# Shaping an antibody against a DUF5615 family PIN-like protein

The surface this antibody Fv covers is a patch of helices, strand and loops on a DUF5615 family PIN-like protein from Cytophagales. It offers basic, acidic and hydrophobic side chains. All structures and binding effects described here are computed, and none has been measured.

Target sequence: MIVADESLNANFTHELRKLGYEIYAIQESDAGISDKEVIEISKRLGSILITEDKDFGEWIFSHHIKDLSVIFLRYEKKYFEKVLNALIDSLNQIDQEPDYQFITITKDKIRKRKL

Starting antibody: VH: EVQLQQSGAELVKPGASVKLSCTASGFTIAVSFMHWVKQRPEQGLEWIGRIVAEIGSIKYDPKFQGKATITADTSSNTAYLQLSSLTSEDTAVYYCARGDTMDYWGQGTTLTVSS VL: DIVLTQSQKFMSTSVGDRVSVTCKASQNINYNLAWYQQKPGQSPKALIYSADARYSGVPDRFTGSGSGTDFTLTISNVQSEDLAEYFCQQNAGAIYTFGGGTKLEIK

Predicted structure:
């Protein structure tokens, strides 16, 4: 299960669903809920949280959320396909890794931090 | 394999209540979308609502507010639909379905409300 | 609520033909549209999700297309077993809705 933060571009949700991921999309199910509520949903579902919101991503990282894997996307829209490929790779790596991860994806880099 | 086994046909009197069940195997309902759908003869499909039990998230179509109550028992892997104050309008086949895209459906339960 | 309109309630065709079932949404739903087949006396069967993705085991003669507000299910090389009612459904908001259905008859 993936939790897609309200900030996540719907094209990512579309492509991930085509790959067989079940997605709890905040924009679809619970538009307008707080960041704290999104974190709680993600933890209880045992899910990976994906967000593009700069402030939310920085807050999660700086507060050392240790019991949730998070993927933060920071990119310009022209790099969508490159970022999508990196996102798919990161999802596969999380499935193989026992530790919770904080992953930042840009057009040029995938940066991982074990939690 | 994924299976959704629904309870047997029901014949009930107007004004009564009924509780229909949907037992899942091959997956855990606690972290899944579990939906209920109504189909009357000569009418299309009507979405009643859904539950994601682990997070206590229950959504209803407004026209079923007060008529339908969706619950789940995660220990028995079973979702329930309770219908109250039954009328002839409630005579229908009721389906359960799973997933954010409703990828698998139960066999249906026929409810007949007859005076 | 998001209203889905299937403008044709009935369609008639012959084996080997190509038919298109349309679905229009009352607002932008991106790719959040699915198609279901219901044969007489059976439960609905999922065909297409995310507008254009086929479920495993669905024949490739069934093709979904569209995004936003206009969606199409195309059945190429229609077979006699395609006699069914076809429903579109949206999951773009908290409240899911179905189209009214299109019954496909085969001569």
């Amino acid at each position: 299960m993936i939790v897609a933060d309200e900030s996540l571009n719907a094209n990512f949700t579309h492509e991930l669903r085509k790959l067989g991921y079940e997605i709890y999309a905040i924009q679809e199910s619970d538009a307008g809920i707080s960041d704290k509520e999104v974190i709680e949903i993600s933890k209880r579902l045992g899910s990976i949280l994906i967000t593009e919101d700069k402030d939310f991503g920085e807050w999660i990282f700086s507060h050392h959320i240790k019991d949730l894997s998070v993927i933060f996307l920071r990119y310009e829209k022209k790099y969508f396909e490159k970022v999508l490929n990196a996102l798919i790779d990161s999802l596969n790596q999380i499935d193989q890794e026992p530790d919770y991860q904080f992953i930042t994806i840009t057009k040029d880099k995938i940066r991982k931090r074990k939690l | 394999e994924v299976q959704l086994q629904q309870s047997g046909a029901e014949l009930v009197k107007p004004g009564a209540s009924v509780k229909l069940s949907c037992t899942a195997s091959g997956f855990t309902i606690a972290v899944s979308f579990m939906h209920w759908v109504k189909q009357r003869p000569e009418q299309g499909l009507e979405w009643i609502g859904r539950i994601v039990a682990e997070i206590g998230s229950i959504k209803y179509d407004p026209k079923f507010q007060g008529k339908a109550t969706i619950t789940a028992d995660t220990s028995s892997n079973t979702a329930y639909l309770q219908l109250s104050s039954l009328t002839s309008e409630d005579t229908a086949v009721y389906y359960c379905a799973r997933g954010d895209t409703m990828d698998y459906w139960g066999q249906g339960t026929t409810l007949t409300v007859s005076s | 609520d998001i209203v889905l309109t299937q403008s044709q309630k009935f369609m008639s065709t012959s084996v080997g033909d190509r038919v298109s079932v349309t679905c229009k949404a009352s607002q932008n739903i991106n790719y959040n549209l699915a198609w279901y087949q219901q044969k007489p006396g059976q439960s609905p069967k999922a065909l297409i999700y995310s507008a254009d993705a086929r479920y495993s085991g669905v024949p490739d003669r069934f093709t979904g297309s569209g995004s936003g507000t206009d969606f199409t299910l195309t059945i190429s090389n229609v077979q006699s077993e395609d006699l069914a009612e076809y429903f579109c459904q949206q999951n773009a908001g908290a409240i899911y809705t179905f189209g009214g259905g299109t019954k496909l008859e085969i001569k």

Numbering is sequential along each chain. Antibody residues are marked heavy or light, and unmarked residues belong to the target. Each mutant is compared with the parent sequence, meaning the best design up to that point.

## 1. Heavy E54K

Q: What does heavy E54K, a charge reversal in CDR-H2, do?

A: Predicted binding is improved, and the mutation is kept. Glutamate lies against R44, forming a salt bridge and a backbone hydrogen bond, whereas lysine only grazes R44 and L45. Meanwhile, heavy S32 and the backbone of heavy F33 gain hydrogen bonds to E22, which may outweigh the lost bridge.

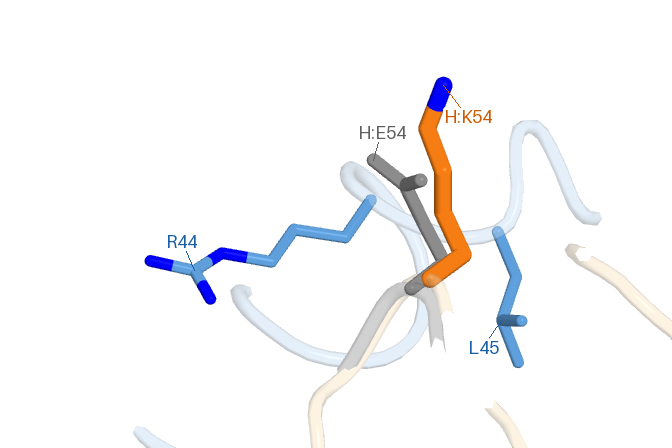
Heavy E54K with R44 and L45, showing the old side chain in gray, the new in orange and target residues in blue. Throughout, dashed lines are the polar contacts of just the one model drawn; the description keeps to bonds found in a majority of the models.

## 2. Heavy D100K

Q: How does heavy D100K, a charge reversal in CDR-H3, fare?

A: It brings a large predicted loss and is dropped. Aspartate forms a salt bridge with R17 and hydrogen bonds with E22 and the I23 backbone. Lysine reaches E28 but gives up those bonds and puts positive charge beside R17, a likely source of repulsion. The heavy S32 and F33 bonds to E22 also disappear, as does the bridge from light D52 to K18.

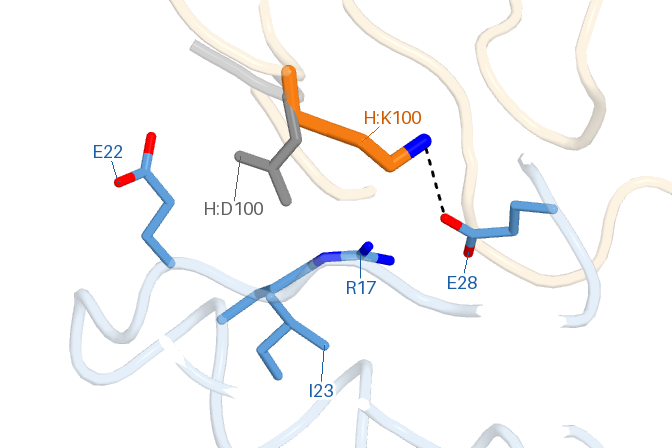
Heavy D100K with target R17, E22, I23 and E28.

## 3. Light Y31T

Q: What happens when light Y31T puts threonine in CDR-L1?

A: The modelled interface deteriorates, so tyrosine stays. Its ring rests on H14, while the short threonine scarcely reaches H14 or K18. New contacts with Y24 and S29 appear elsewhere, but bonds to E22 and the D30 salt bridge are lost.

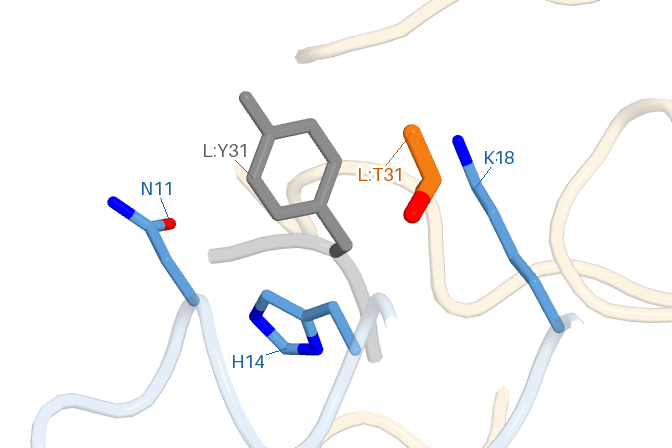
Light Y31T with target N11, H14 and K18.

## 4. Light Y31L

Q: And leucine at that position, light Y31L?

A: Predicted binding is reduced, and the parent sequence stands. Leucine still contacts H14, suggesting that hydrophobic bulk cannot replace a flat ring against histidine. Elsewhere, contacts with Y24 and S29 are gained, while hydrogen bonds to E22 and E28 break.

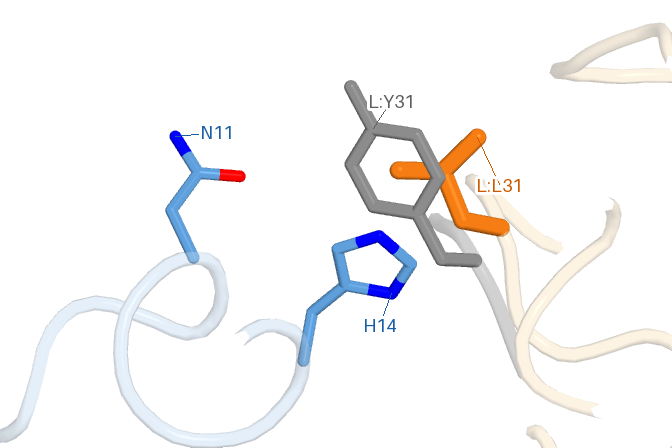
Light Y31L with target N11 and H14.

## 5. Light A53Y

Q: What comes of enlarging a CDR-L2 residue with light A53Y?

A: The predicted effect is negative, and alanine is retained. Both side chains sit against K18, so the ring finds no new partner. Its bulk may shift the antibody: heavy S32 loses E22 and light N32 loses E28, despite added contacts with Y24 and S29.

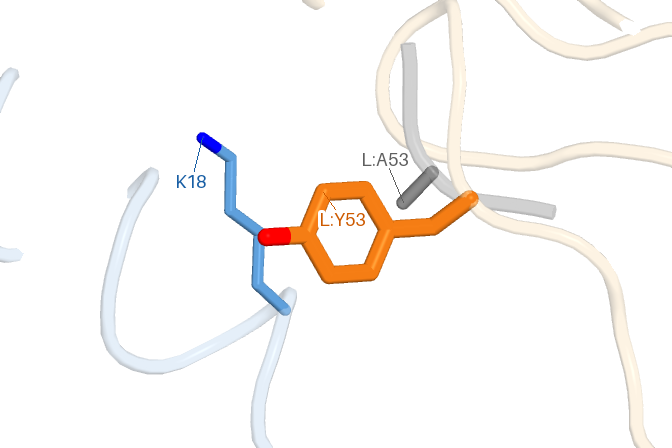
Light A53Y with target K18.

## 6. Light N91Y

Q: What comes of enlarging a CDR-L3 residue with light N91Y?

A: This is a predicted gain, and it joins the parent sequence. Asparagine hardly reaches R17 or E28, but tyrosine settles against R17. An aromatic ring suits arginine's flat, charged end and probably fills space that asparagine leaves empty.

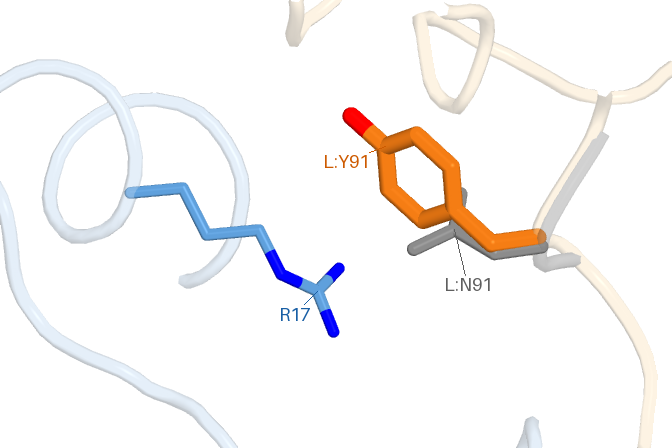
Light N91Y with target R17.

## 7. Light Y31F

Q: What does removing a CDR-L1 hydroxyl through light Y31F do?

A: Predicted binding is essentially unchanged, and tyrosine remains. Phenylalanine rests on H14 just as tyrosine does. Together with the threonine and leucine mutants, this suggests that the ring matters and the hydroxyl adds little.

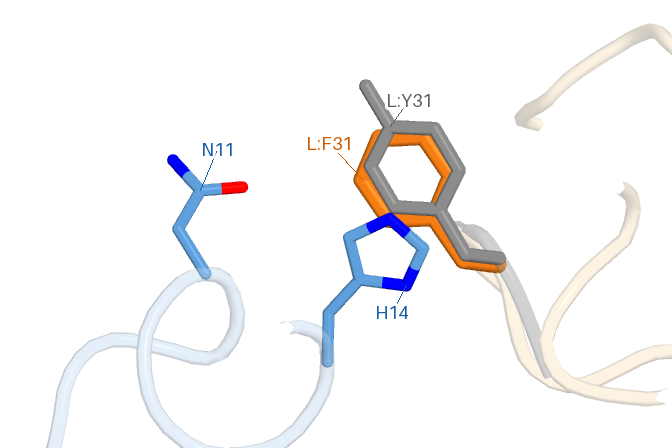
Light Y31F with target N11 and H14.

## 8. Light Y55R

Q: How does light Y55R, which adds charge to CDR-L2, fare?

A: It is expected to enhance affinity and is carried forward. Neither residue makes lasting contact with the target, although light S50 now leans on K18. An indirect effect on the loop is possible, but the contacts do not establish the cause.

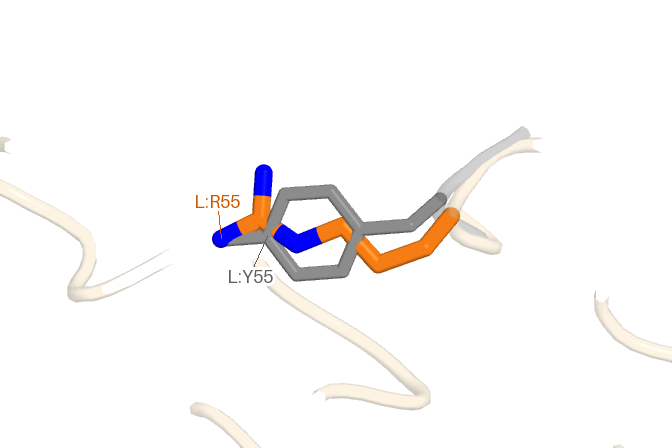
Light Y55R, with no target residue near enough to draw.

## 9. Heavy F33M

Q: What follows when heavy F33M puts methionine in CDR-H1?

A: A predicted loss follows, so phenylalanine stays. Its ring spans M1, E22 and Y24. Methionine preserves the backbone hydrogen bond to E22 but nestles only against Y24, so the ring's breadth seems important.

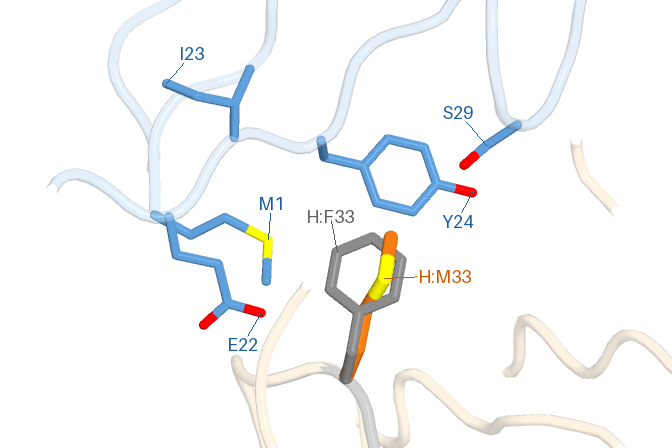
Heavy F33M with target M1, E22, I23, Y24 and S29.

## 10. Light D52E

Q: What does lengthening a CDR-L2 acid with light D52E do?

A: The predicted effect is about neutral, and the mutation is not kept. Both acids form a salt bridge with K18. Glutamate also touches and hydrogen-bonds to H14, but light S50 and A53 lose contact with K18, perhaps cancelling the benefit.

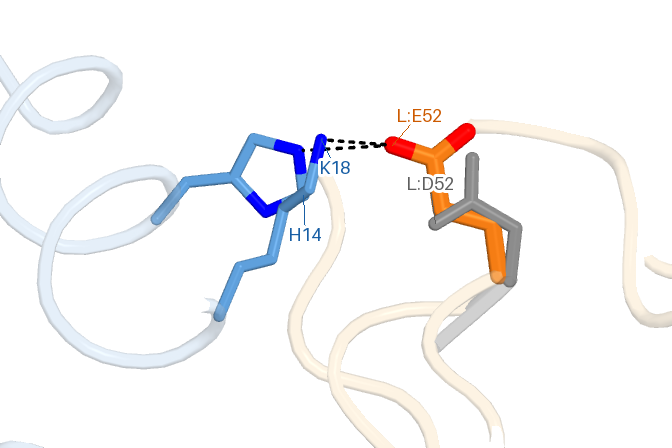
Light D52E with target H14 and K18.

## 11. Light A94S

Q: What about adding a hydroxyl to CDR-L3 with light A94S?

A: Predicted binding stays about level, and alanine remains. Either residue touches S29 and bonds backbone to backbone with E28, an interaction that needs no side-chain hydroxyl.

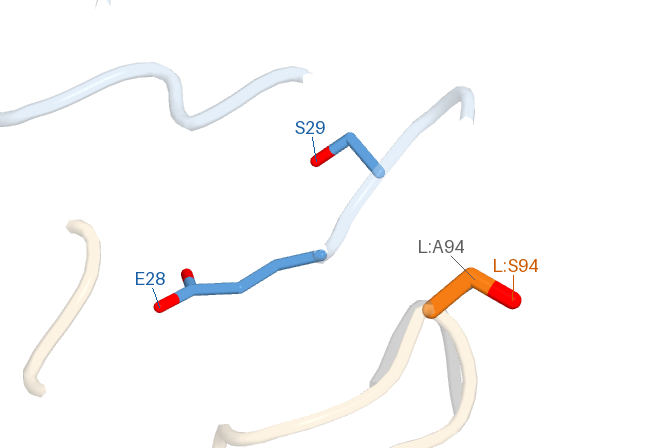
Light A94S with target E28 and S29.

## 12. Light A92R

Q: How does a long, charged CDR-L3 side chain, light A92R, fare?

A: Little change in affinity is expected, so the parent sequence stands. Alanine only brushes E28. Arginine reaches Q27 but forms no salt bridge, and the added contact apparently contributes little.

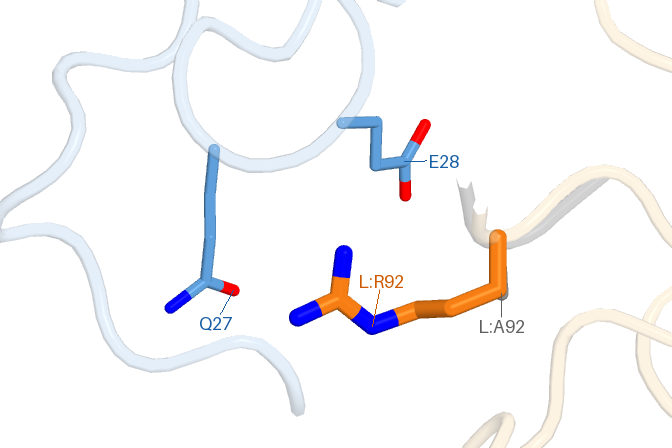
Light A92R with target Q27 and E28.

## 13. Heavy S32N

Q: What does heavy S32N, a polar swap in CDR-H1, do?

A: It is expected to reduce affinity and is set aside. Serine hydrogen-bonds to E22, whereas asparagine only skims M1 and E22. Heavy F33 also loses its hold on E22, and heavy R50 its bond to S29. The larger amide probably fits poorly here.

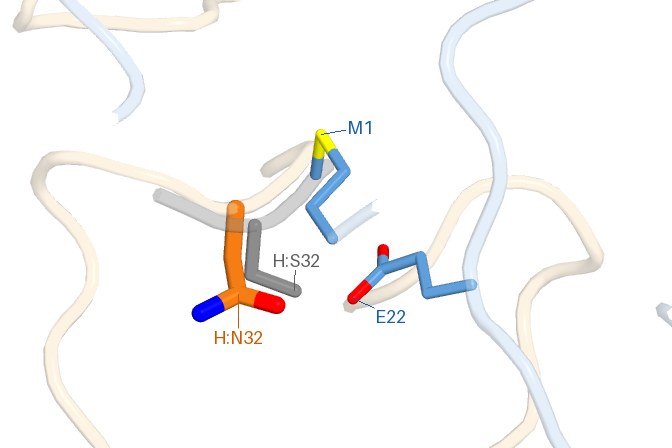
Heavy S32N with target M1 and E22.

## 14. Light S50M

Q: What happens when light S50M puts methionine in CDR-L2?

A: The modelled interface deteriorates, and serine stays. Methionine extends serine's K18 contact to H14 and R17. However, light Y49 loses its bond to the R17 backbone, light N32 its bond to E28, and heavy K59 its bridge to D30. The extra bulk may displace these polar pairs.

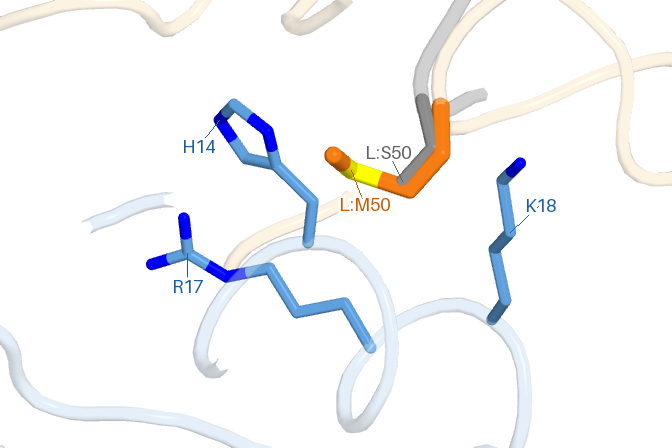
Light S50M with target H14, R17 and K18.

## 15. Heavy K59E

Q: What does reversing a CDR-H2 charge with heavy K59E do?

A: Predicted binding is reduced, so lysine is retained. It forms a salt bridge with D30 and a hydrogen bond to the S29 backbone. Glutamate, probably repelled by D30, hardly meets S29, and heavy R50 and light A94 lose their S29 contacts too.

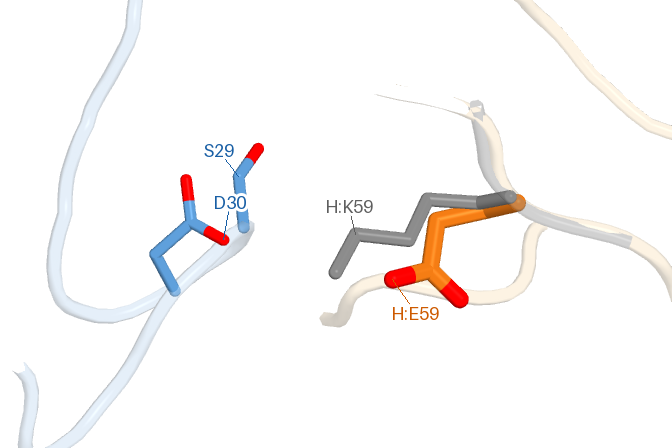
Heavy K59E with target S29 and D30.

## 16. Light A92G

Q: What comes of removing a CDR-L3 methyl with light A92G?

A: There is no clear predicted gain or loss, and alanine stays. Both residues merely graze E28. Light N32 gains a hydrogen bond to R17, possibly offsetting lost contacts from heavy R50 to S29 and light S50 to K18.

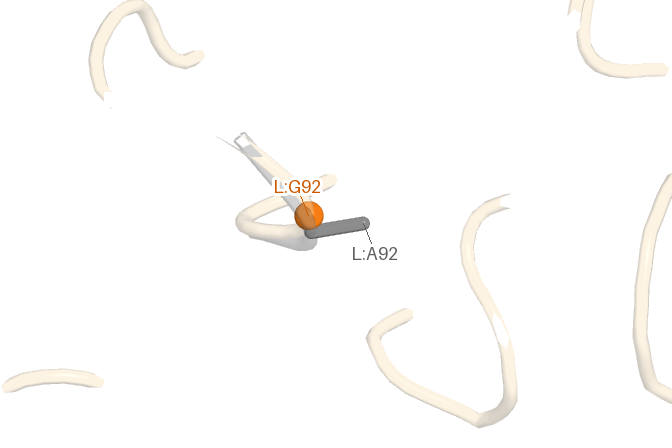
Light A92G, with no target residue near enough to draw.

## The resulting design

The best design combines heavy E54K with light N91Y/Y55R. It shows a large predicted gain over the start, and its interface is modelled with confidence.

Final antibody: VH: EVQLQQSGAELVKPGASVKLSCTASGFTIAVSFMHWVKQRPEQGLEWIGRIVAKIGSIKYDPKFQGKATITADTSSNTAYLQLSSLTSEDTAVYYCARGDTMDYWGQGTTLTVSS VL: DIVLTQSQKFMSTSVGDRVSVTCKASQNINYNLAWYQQKPGQSPKALIYSADARRSGVPDRFTGSGSGTDFTLTISNVQSEDLAEYFCQQYAGAIYTFGGGTKLEIK

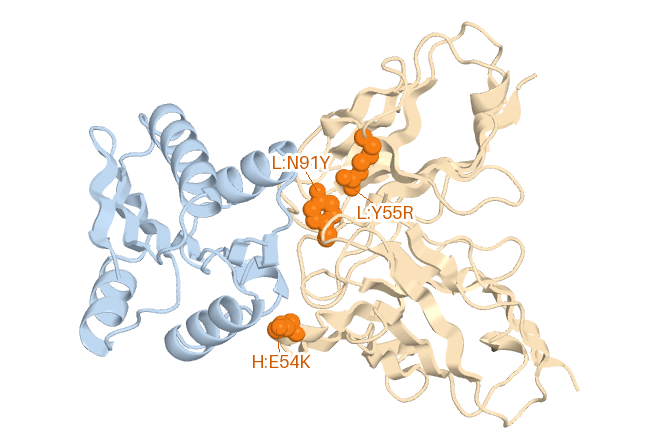
The whole complex, with the target pale blue, the antibody pale orange, and heavy E54K and light N91Y/Y55R as orange spheres.

## What this target wants from a binder

The predictions favor matched charges: heavy D100 against R17, heavy K59 against D30, and either acid at light 52 against K18. They favor aromatic rings at light 31 for H14, light 91 for R17, and heavy 33 for M1, E22 and Y24, with a small serine at heavy 32 to bond E22. Heavy I55 covers Y24, I41 and L45, and light Y49 lies along R17 and K18, though neither is varied here.

Lysine at heavy 54 and arginine at light 55 are also preferred, for less direct reasons, while light 92 and 94 tolerate the substitutions tried. The models argue against reversing the charge at heavy 100 or 59, removing the ring at light 31 or heavy 33, and adding bulk at heavy 32, light 50 or light 53, where larger side chains come with lost hydrogen bonds elsewhere.